User: What surface of the target, a bacterial TfoX family protein, does this nanobody cover?

Target: MLTPEAVERLLATLNAARPVASRKMFGGVGLYCDGAFFGVIDDDLLYLKSDAETDPTYDGEDAAPWVLPQGPMPYRQIVPAILADSEKLGERIDMAVEIWRRKNAKKKPRQGK

Starting binder: QVQLQESGGGLVQAGGSLRLSCAASERIFNYFMHGWFRQGPGKEREFAAAIFPALDDTYYADSVKGRFTISRDNDKNTVYLQMNSLKPDDTAVYYCAAQEARYFEEGRSREYTYYWGQGTQVTVSS

Predicted complex (target, then binder):
């Protein structure tokens, strides 16, 4: 569920931290930075990709997972304290983008010019 | 609505590999999720692996993580499940699935609908 004003506020907050593109998807918003899909806005909450390396950070702040019918997805809520801190939010965006890059780095280009 | 057709099932020895294919009648990007569920003897259907095109991401059940790899060929509208290091516990009918997600503004709700293939049997012998 999406409240347009809440979505606009979240997108403005995100873009203050990193350049973020958005795309509507099935009643939510998908989020991209540098071509990497890193998060979603759903039910007026922000969720970013997380994995085994970053889950402990989110566990320490009781960040909820994004839940779909098949179960909890590897995405964690950005709690209000982090939303209010643009520098930390930027770091969380960077963490989520890095997860995308690790999953898509199977074929590393040769270092050449 | 999408029609799904699985192929590639069969009998294989433990430790072996199989590749399942699922041909879709529509573009994969038209659906929220494409993936595989399985139903073992006397068990309920359980999630195995999926691609979420809009999320540009994949997701695996813990029981198959590291052994199964889901992939896609968008030009052929086909999703693949590469199954390696197969165990007898992987014996199941494997169902291809597509998931539609619809948003209804009246109730501010989201509804999920699954479309299923006919299933393909995978049997892993000792």
């Amino acid at each position: 569920m999406l409240t347009p004003e809440a979505v606009e506020r979240l997108l403005a907050t995100l873009n203050a931290a990193r350049p973020v593109a958005s795309r509507k998807m099935f009643g939510g918003v998908g989020l991209y930075c540098d071509g990497a899909f890193f998060g979603v806005i759903d039910d007026d909450l922000l969720y970013l990709k997380s994995d085994a390396e970053t889950d402990p950070t989110y566990d320490g702040e009781d960040a909820a997972p994004w839940v779909l019918p098949q179960g909890p997805m590897p995405y964690r809520q950005i709690v209000p304290a982090i939303l209010a801190d643009s520098e930390k939010l930027g770091e969380r965006i960077d963490m989520a983008v890095e997860i995308w890059r690790r999953k898509n780095a199977k074929k590393k280009p040769r270092q050449g010019k | 609505q999408v029609q799904l057709q699985e192929s590639g099932g069969g009998l294989v020895q433990a430790g072996g590999s199989l590749r399942l294919s699922c041909a879709a009648s529509e573009r994969i990007f038209n659906y929220f999720m494409h993936g595989w569920f399985r139903q073992g003897p006397g068990k309920e259907r359980e999630f195995a692996a999926a691609i979420f095109p809009a999320l540009d991401d994949t997701y695996y059940a813990d029981s198959v993580k590291g052994r199964f790899t889901i992939s896609r060929d968008n030009d052929k509208n086909t999703v693949y499940l590469q199954m390696n290091s197969l165990k007898p516990d992987d014996t199941a009918v494997y169902y291809c699935a597509a998931q539609e997600a619809r948003y209804f503004e009246e109730g501010r709700s989201r509804e999920y609908t699954y479309y299923w293939g006919q299933g393909t049997q995978v049997t892993v012998s000792s």

Advisor: It covers a patch of loops and strands. Hydrophobic target residues, including M25, F26, F37, W66, L68 and M73, meet the binder's CDR loops. The target's N-terminus and acidic D42 face CDR3, while its basic K49 and K103 face CDR2. Numbering is sequential along each chain and follows no antibody scheme. All structures and outcomes here are a model's predictions, plausible but unverified by measurement. Each candidate is compared with the parent, the best design so far.

User: Does L55P with Y114F make the binder bind better?

Advisor: No, it is predicted to bind worse. In the parent, L55 of CDR2 rests against target M25, F37 and W66, while Y114 of CDR3 only grazes target P69 and Q70. The candidate has no reliable placement, so its contacts are unknown. Proline may constrain the loop and cover the hydrophobic patch less well, though the two edits cannot be separated.

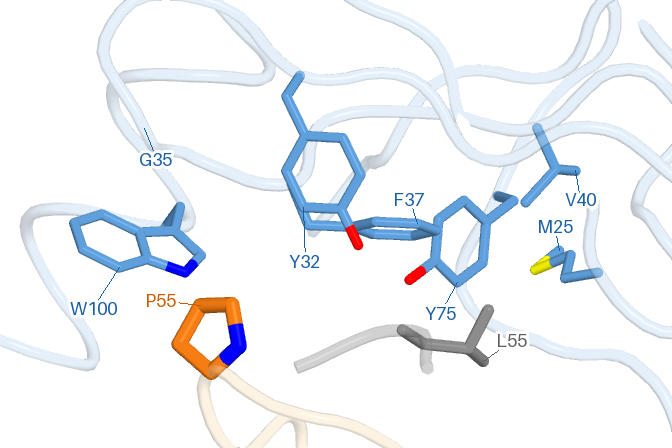
L55P is overlaid on the parent's pose, with the old side chain gray, the new one orange and target residues, including M25 and F37, blue. Dashes in these pictures mark polar contacts in a single prediction; the discussion ignores those that don't recur across predictions.

User: How would S109Y with Y114L change the interaction?

Advisor: It would likely weaken it. Both CDR3 positions are peripheral in the parent, with S109 just reaching target M1 and Y114 skimming target P69 and Q70. The model cannot place this candidate with confidence, and such faint contacts do not explain the loss.

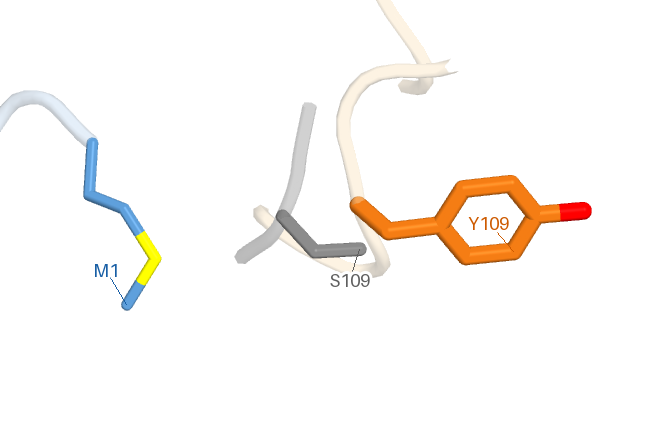
S109Y is superimposed on the parent's pose beside target M1.

User: Is the L55I and D57Y version a better binder than the parent?

Advisor: No, it is modelled as a poorer binder. The parent's D57, in CDR2, forms salt bridges with target K49 and K103 and a hydrogen bond with target Y75. Neutral tyrosine cannot supply that charge pairing, and isoleucine reshapes the side chain facing target M25, F37 and W66. Either could hurt, but the candidate's binding arrangement is uncertain.

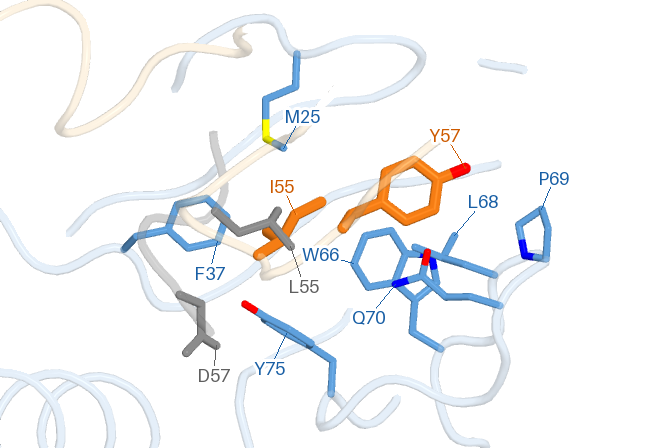
L55I and D57Y appear with target residues including M25, F37, W66 and Y75.

User: Should I expect Y31W with Y112R to leave binding intact, or change it?

Advisor: Expect a change for the worse. Binder Y112, in CDR3, lies against target P69, while Y31 in CDR1 only brushes target F26. Aromatic rings sit well on proline, and a flexible, charged arginine may be a poor substitute. No dependable complex emerges, and the bulkier tryptophan could also contribute.

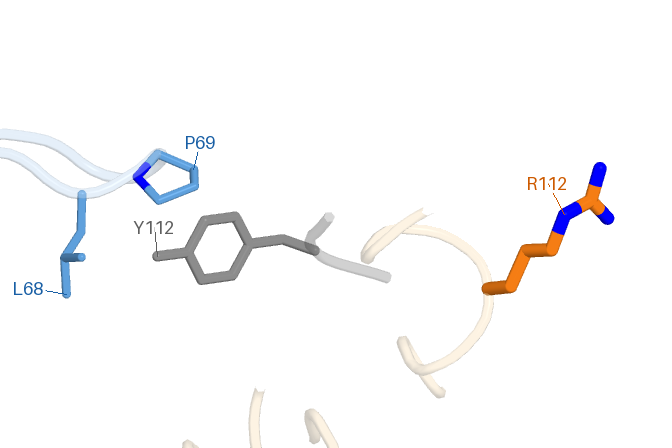
Y112R is laid onto the parent's pose near target L68 and P69.

User: What happens to binding in the candidate with N30Q and Y112F?

Advisor: It likely goes down. The parent's N30, in CDR1, hardly meets target F26, and phenylalanine retains the ring that Y112 sets against target P69. The new contacts are unresolved, and the old ones offer no clear reason why these conservative edits fare worse.

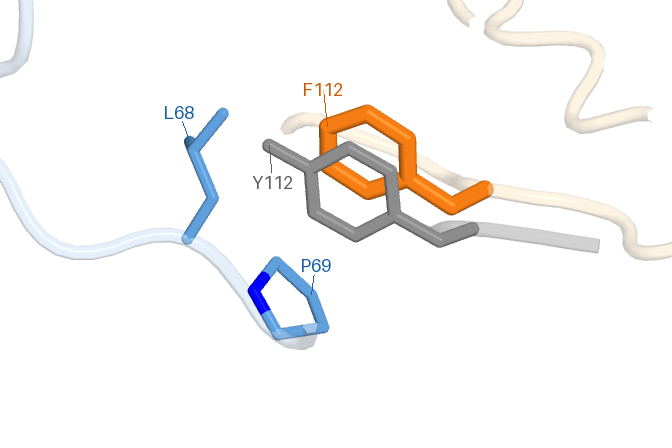
Y112F is shown beside target L68 and P69.

User: If the binder carried R108L and R110S, would its binding get stronger?

Advisor: No, it is expected to weaken instead. In the parent's CDR3, R108 leans on target M1 and hydrogen-bonds to T3 and the L2 backbone. Binder R110 hydrogen-bonds to the backbone of target F26 and G27 and forms a salt bridge with D42. The candidate finds no convincing fit, plausibly because leucine lacks polar groups and serine lacks arginine's reach and charge.

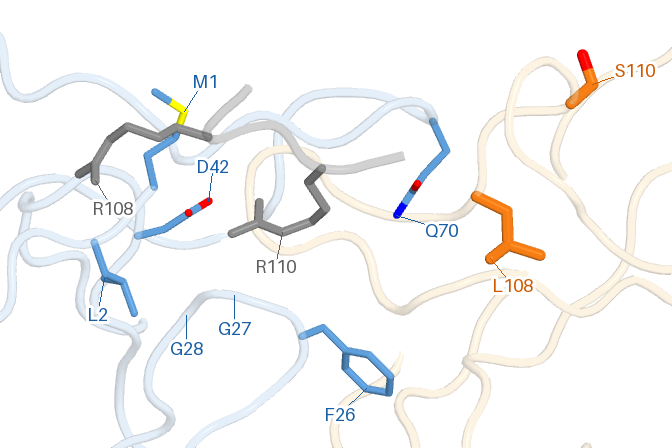
R108L and R110S are overlaid on the parent's pose near target M1, L2, F26, G27 and D42.

User: Does Y31E with S109R improve binding?

Advisor: No, predicted binding is worse. Binder Y31 and S109 make only glancing contact with target F26 and M1, respectively. Both edits put a charge near a hydrophobic side chain, which may be unfavorable, but without a trustworthy pose that remains a guess.

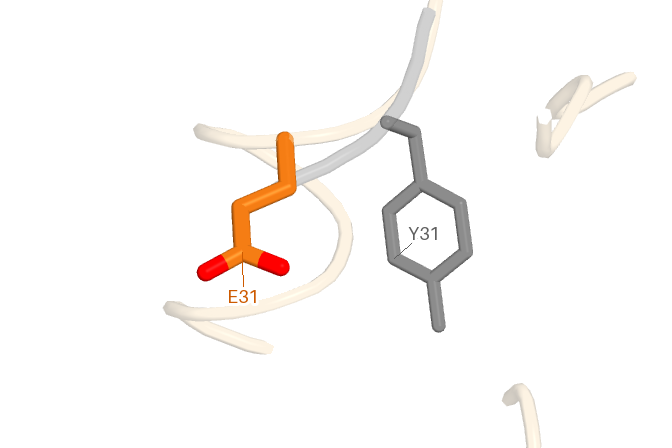
Y31E is placed on the parent's pose, with no target residue close enough to be drawn.

User: How would F32W with R110N affect the interaction?

Advisor: The model suggests it would weaken it. Binder F32, in CDR1, nestles against target F26 and L68, where tryptophan may be too bulky. Asparagine is shorter than R110 and cannot keep its salt bridge to target D42. Where this candidate sits is unclear, and neither edit can be blamed alone.

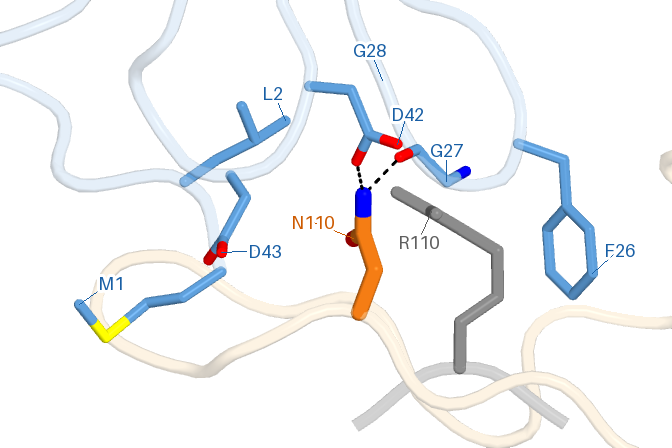
R110N appears among target residues including F26, G27, D42 and D43.

User: Is the candidate with D56W and S109M a better binder than the parent?

Advisor: No, it is computed to be the poorer one. Binder D56, in CDR2, lies at the fringe of target F37 and W100, as S109 does at target M1. Larger hydrophobic side chains could in principle add packing there, yet no well-defined complex results. The contacts leave the decline unexplained.

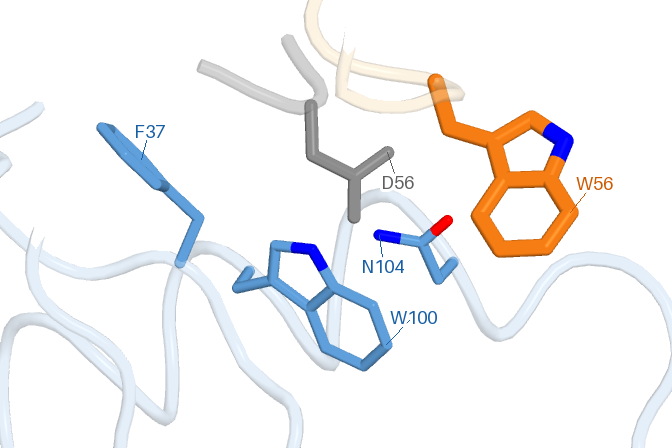
D56W is superimposed on the parent's pose near target F37, W100 and N104.

User: Should I expect F32V with S109H to preserve binding, or alter it?

Advisor: Expect it to alter binding for the worse. Valine is much smaller than binder F32 and may fall short of target F26 and L68, while histidine replaces a serine that scarcely meets target M1. The candidate cannot be placed reliably, so lost packing is only one possible cause. The starting design remains the parent.

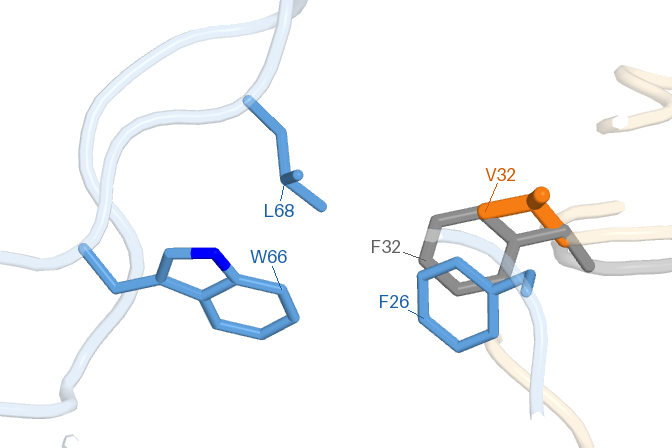
F32V is shown with target F26, W66 and L68.

User: What happens to binding with Y103R and R110K?

Advisor: It likely goes up by a large margin, and this candidate becomes the parent. Binder Y103, in CDR3, rests on target M1 and G27. Arginine keeps those contacts, adds packing on target L2 and a hydrogen bond to the G27 backbone, and forms salt bridges with D42 and D43. Binder K110 retains the salt bridge to target D42 and the hydrogen bond to the F26 backbone, but trades its bond to G27 for packing. Extra positive charge at this acidic patch plausibly helps, although the gain belongs to the pair.

Elsewhere, binder F32 gains target W66, framework F47 gains target Q70, and binder F52 switches from target Q70 to L68. Binder T58 loses its backbone hydrogen bond to target K103, and R108 its packing on target M1.

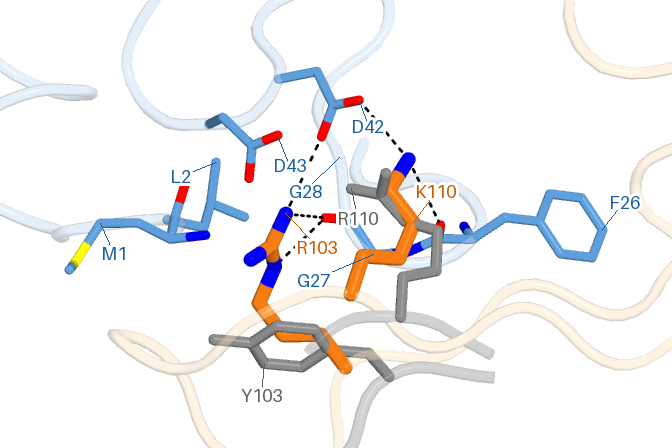
Y103R and R110K appear with target residues including M1, L2, G27, D42 and D43.

User: If this parent carried F52T and L55V, would binding get stronger?

Advisor: No, it is predicted to weaken greatly. In CDR2, F52 covers target L68 and M73, and L55 covers target M25, F37 and W66. Both replacements are smaller and branch close to the backbone, so together they probably leave this hydrophobic surface poorly filled. The model settles on no clear arrangement for the candidate.

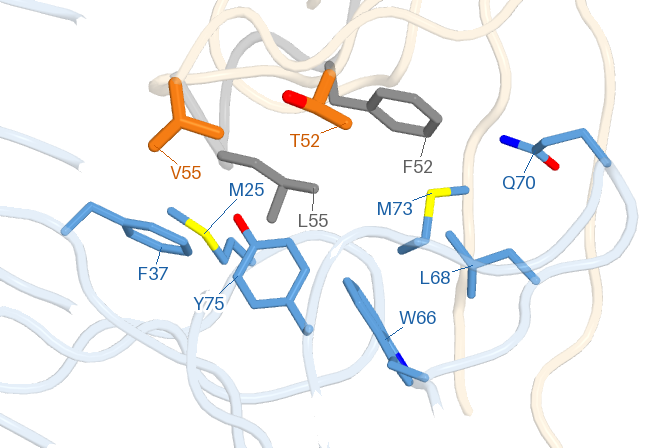
F52T and L55V are shown near target M25, F37, W66, L68 and M73.

User: Does R103M alone make the binder bind better?

Advisor: No, it likely binds far worse. Methionine is long and flexible, but cannot reproduce binder R103's salt bridges to target D42 and D43 or its hydrogen bond to the G27 backbone. The candidate lacks a credible pose. This single edit suggests that the parent depends on arginine's charged tip, beyond the packing its chain provides.

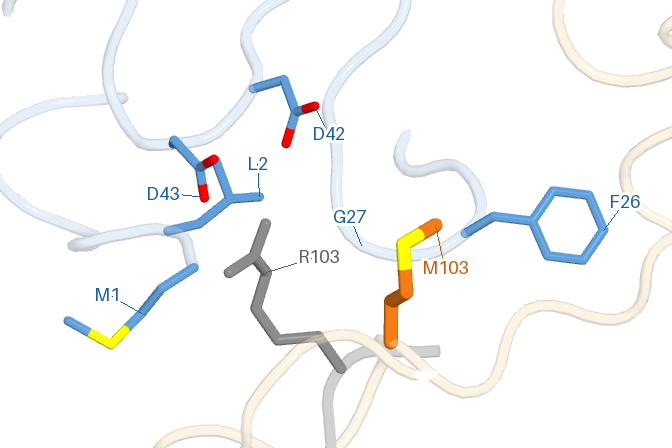
R103M is shown with target residues including G27, D42 and D43.

User: How would Y59L change the interaction?

Advisor: It is predicted to strengthen it, and the edit is carried forward. Binder Y59, in CDR2, hydrogen-bonds to the backbone of target P72 and lies against M73 and P74. Leucine instead meets Q70 and G71 on the same target loop.

Binder D57 gains packing on target Y75, and D56 gains a backbone hydrogen bond to target K103 while losing a hydrogen bond to W100. Binder A54 and L55 both lose their packing on target M25. The smaller side chain may let CDR2 settle more favorably overall.

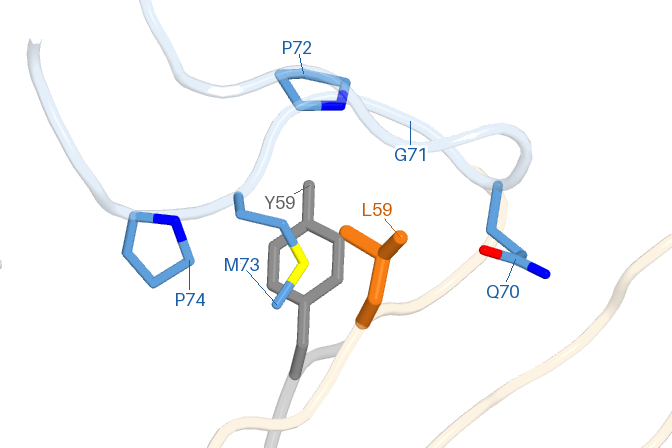
Y59L appears beside target Q70, G71, P72, M73 and P74.

User: Is the Y31L version a better binder than this parent?

Advisor: No, it is modelled as a far poorer one. Binder Y31 only brushes target F26, and leucine makes no consistent contact with the target. Binder R103 also loses its packing on target M1. These small changes do not account for so large a drop, though the tyrosine might help shape CDR1.

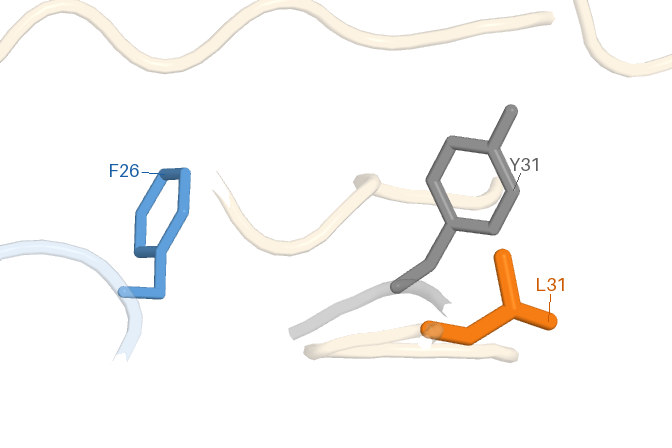
Y31L is shown with target F26.

User: Should I expect F52Y with R108G to leave binding intact, or change it?

Advisor: Expect a change for the better, so both edits are kept. Binder Y52 covers target L68 and M73 just as phenylalanine does. In this parent, R108 hydrogen-bonds to target M1 backbone to backbone, which glycine preserves without a side chain. The binder's framework F37 also gains packing on target Q70. The retained contacts suggest why both edits are tolerated, but do not reveal which one helps.

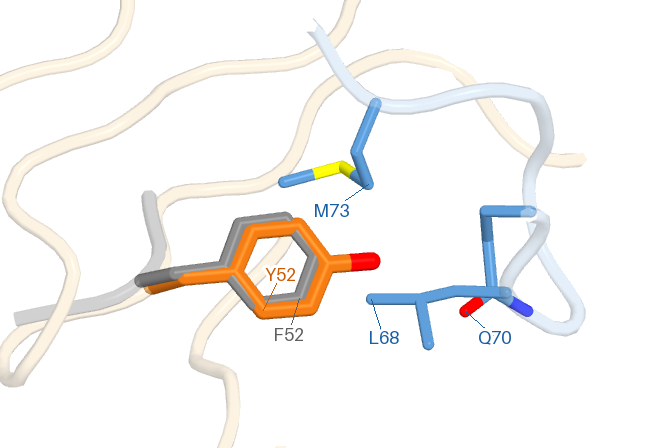
F52Y appears with target L68, Q70 and M73.

User: Which design is best overall?

Advisor: The one carrying F52Y, Y59L, Y103R, R108G and R110K. It is predicted to bind far better than the start, and its interface is modelled with confidence.

Final binder: QVQLQESGGGLVQAGGSLRLSCAASERIFNYFMHGWFRQGPGKEREFAAAIYPALDDTLYADSVKGRFTISRDNDKNTVYLQMNSLKPDDTAVYYCAAQEARRFEEGGSKEYTYYWGQGTQVTVSS

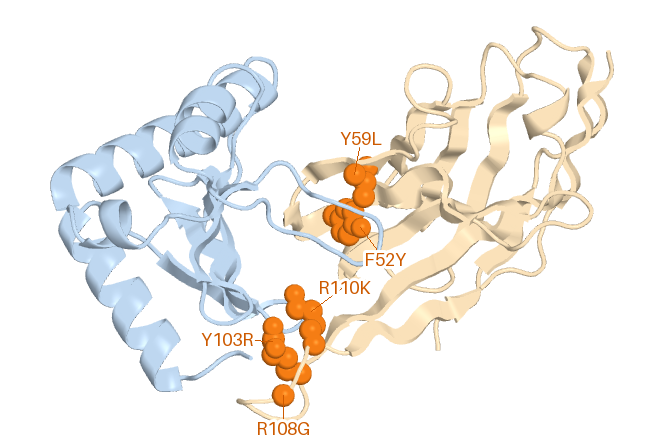
The whole final complex shows the target in pale blue and the binder in pale orange, with side chains that differ from the start as orange spheres.

User: What does this target want from a binder?

Advisor: The predictions favor matching charges at two sites. Binder R103 pairs with target D42 and D43, supported by K110 at D42, while the binder's acidic D57 pairs with target K49 and K103. The case for R103 is clearest, because it is replaced on its own.

They also favor well-filled hydrophobic contacts: binder F32 on target F26, W66 and L68, Y52 on target L68 and M73, L55 on target F37 and W66, and Y112 on target P69. Leucine suits binder position 59 better than tyrosine, joining framework F37 and F47 around target Q70, which also hydrogen-bonds with binder Q99 and Y114. At binder position 108, a backbone contact appears sufficient.

The predictions argue against removing the charge at binder position 103 or replacing Y31 with leucine, despite its slight contact. More tentatively, since the evidence comes from paired edits, they disfavor neutral residues at binder positions 57 and 110 and smaller ones at 32, 52 and 55.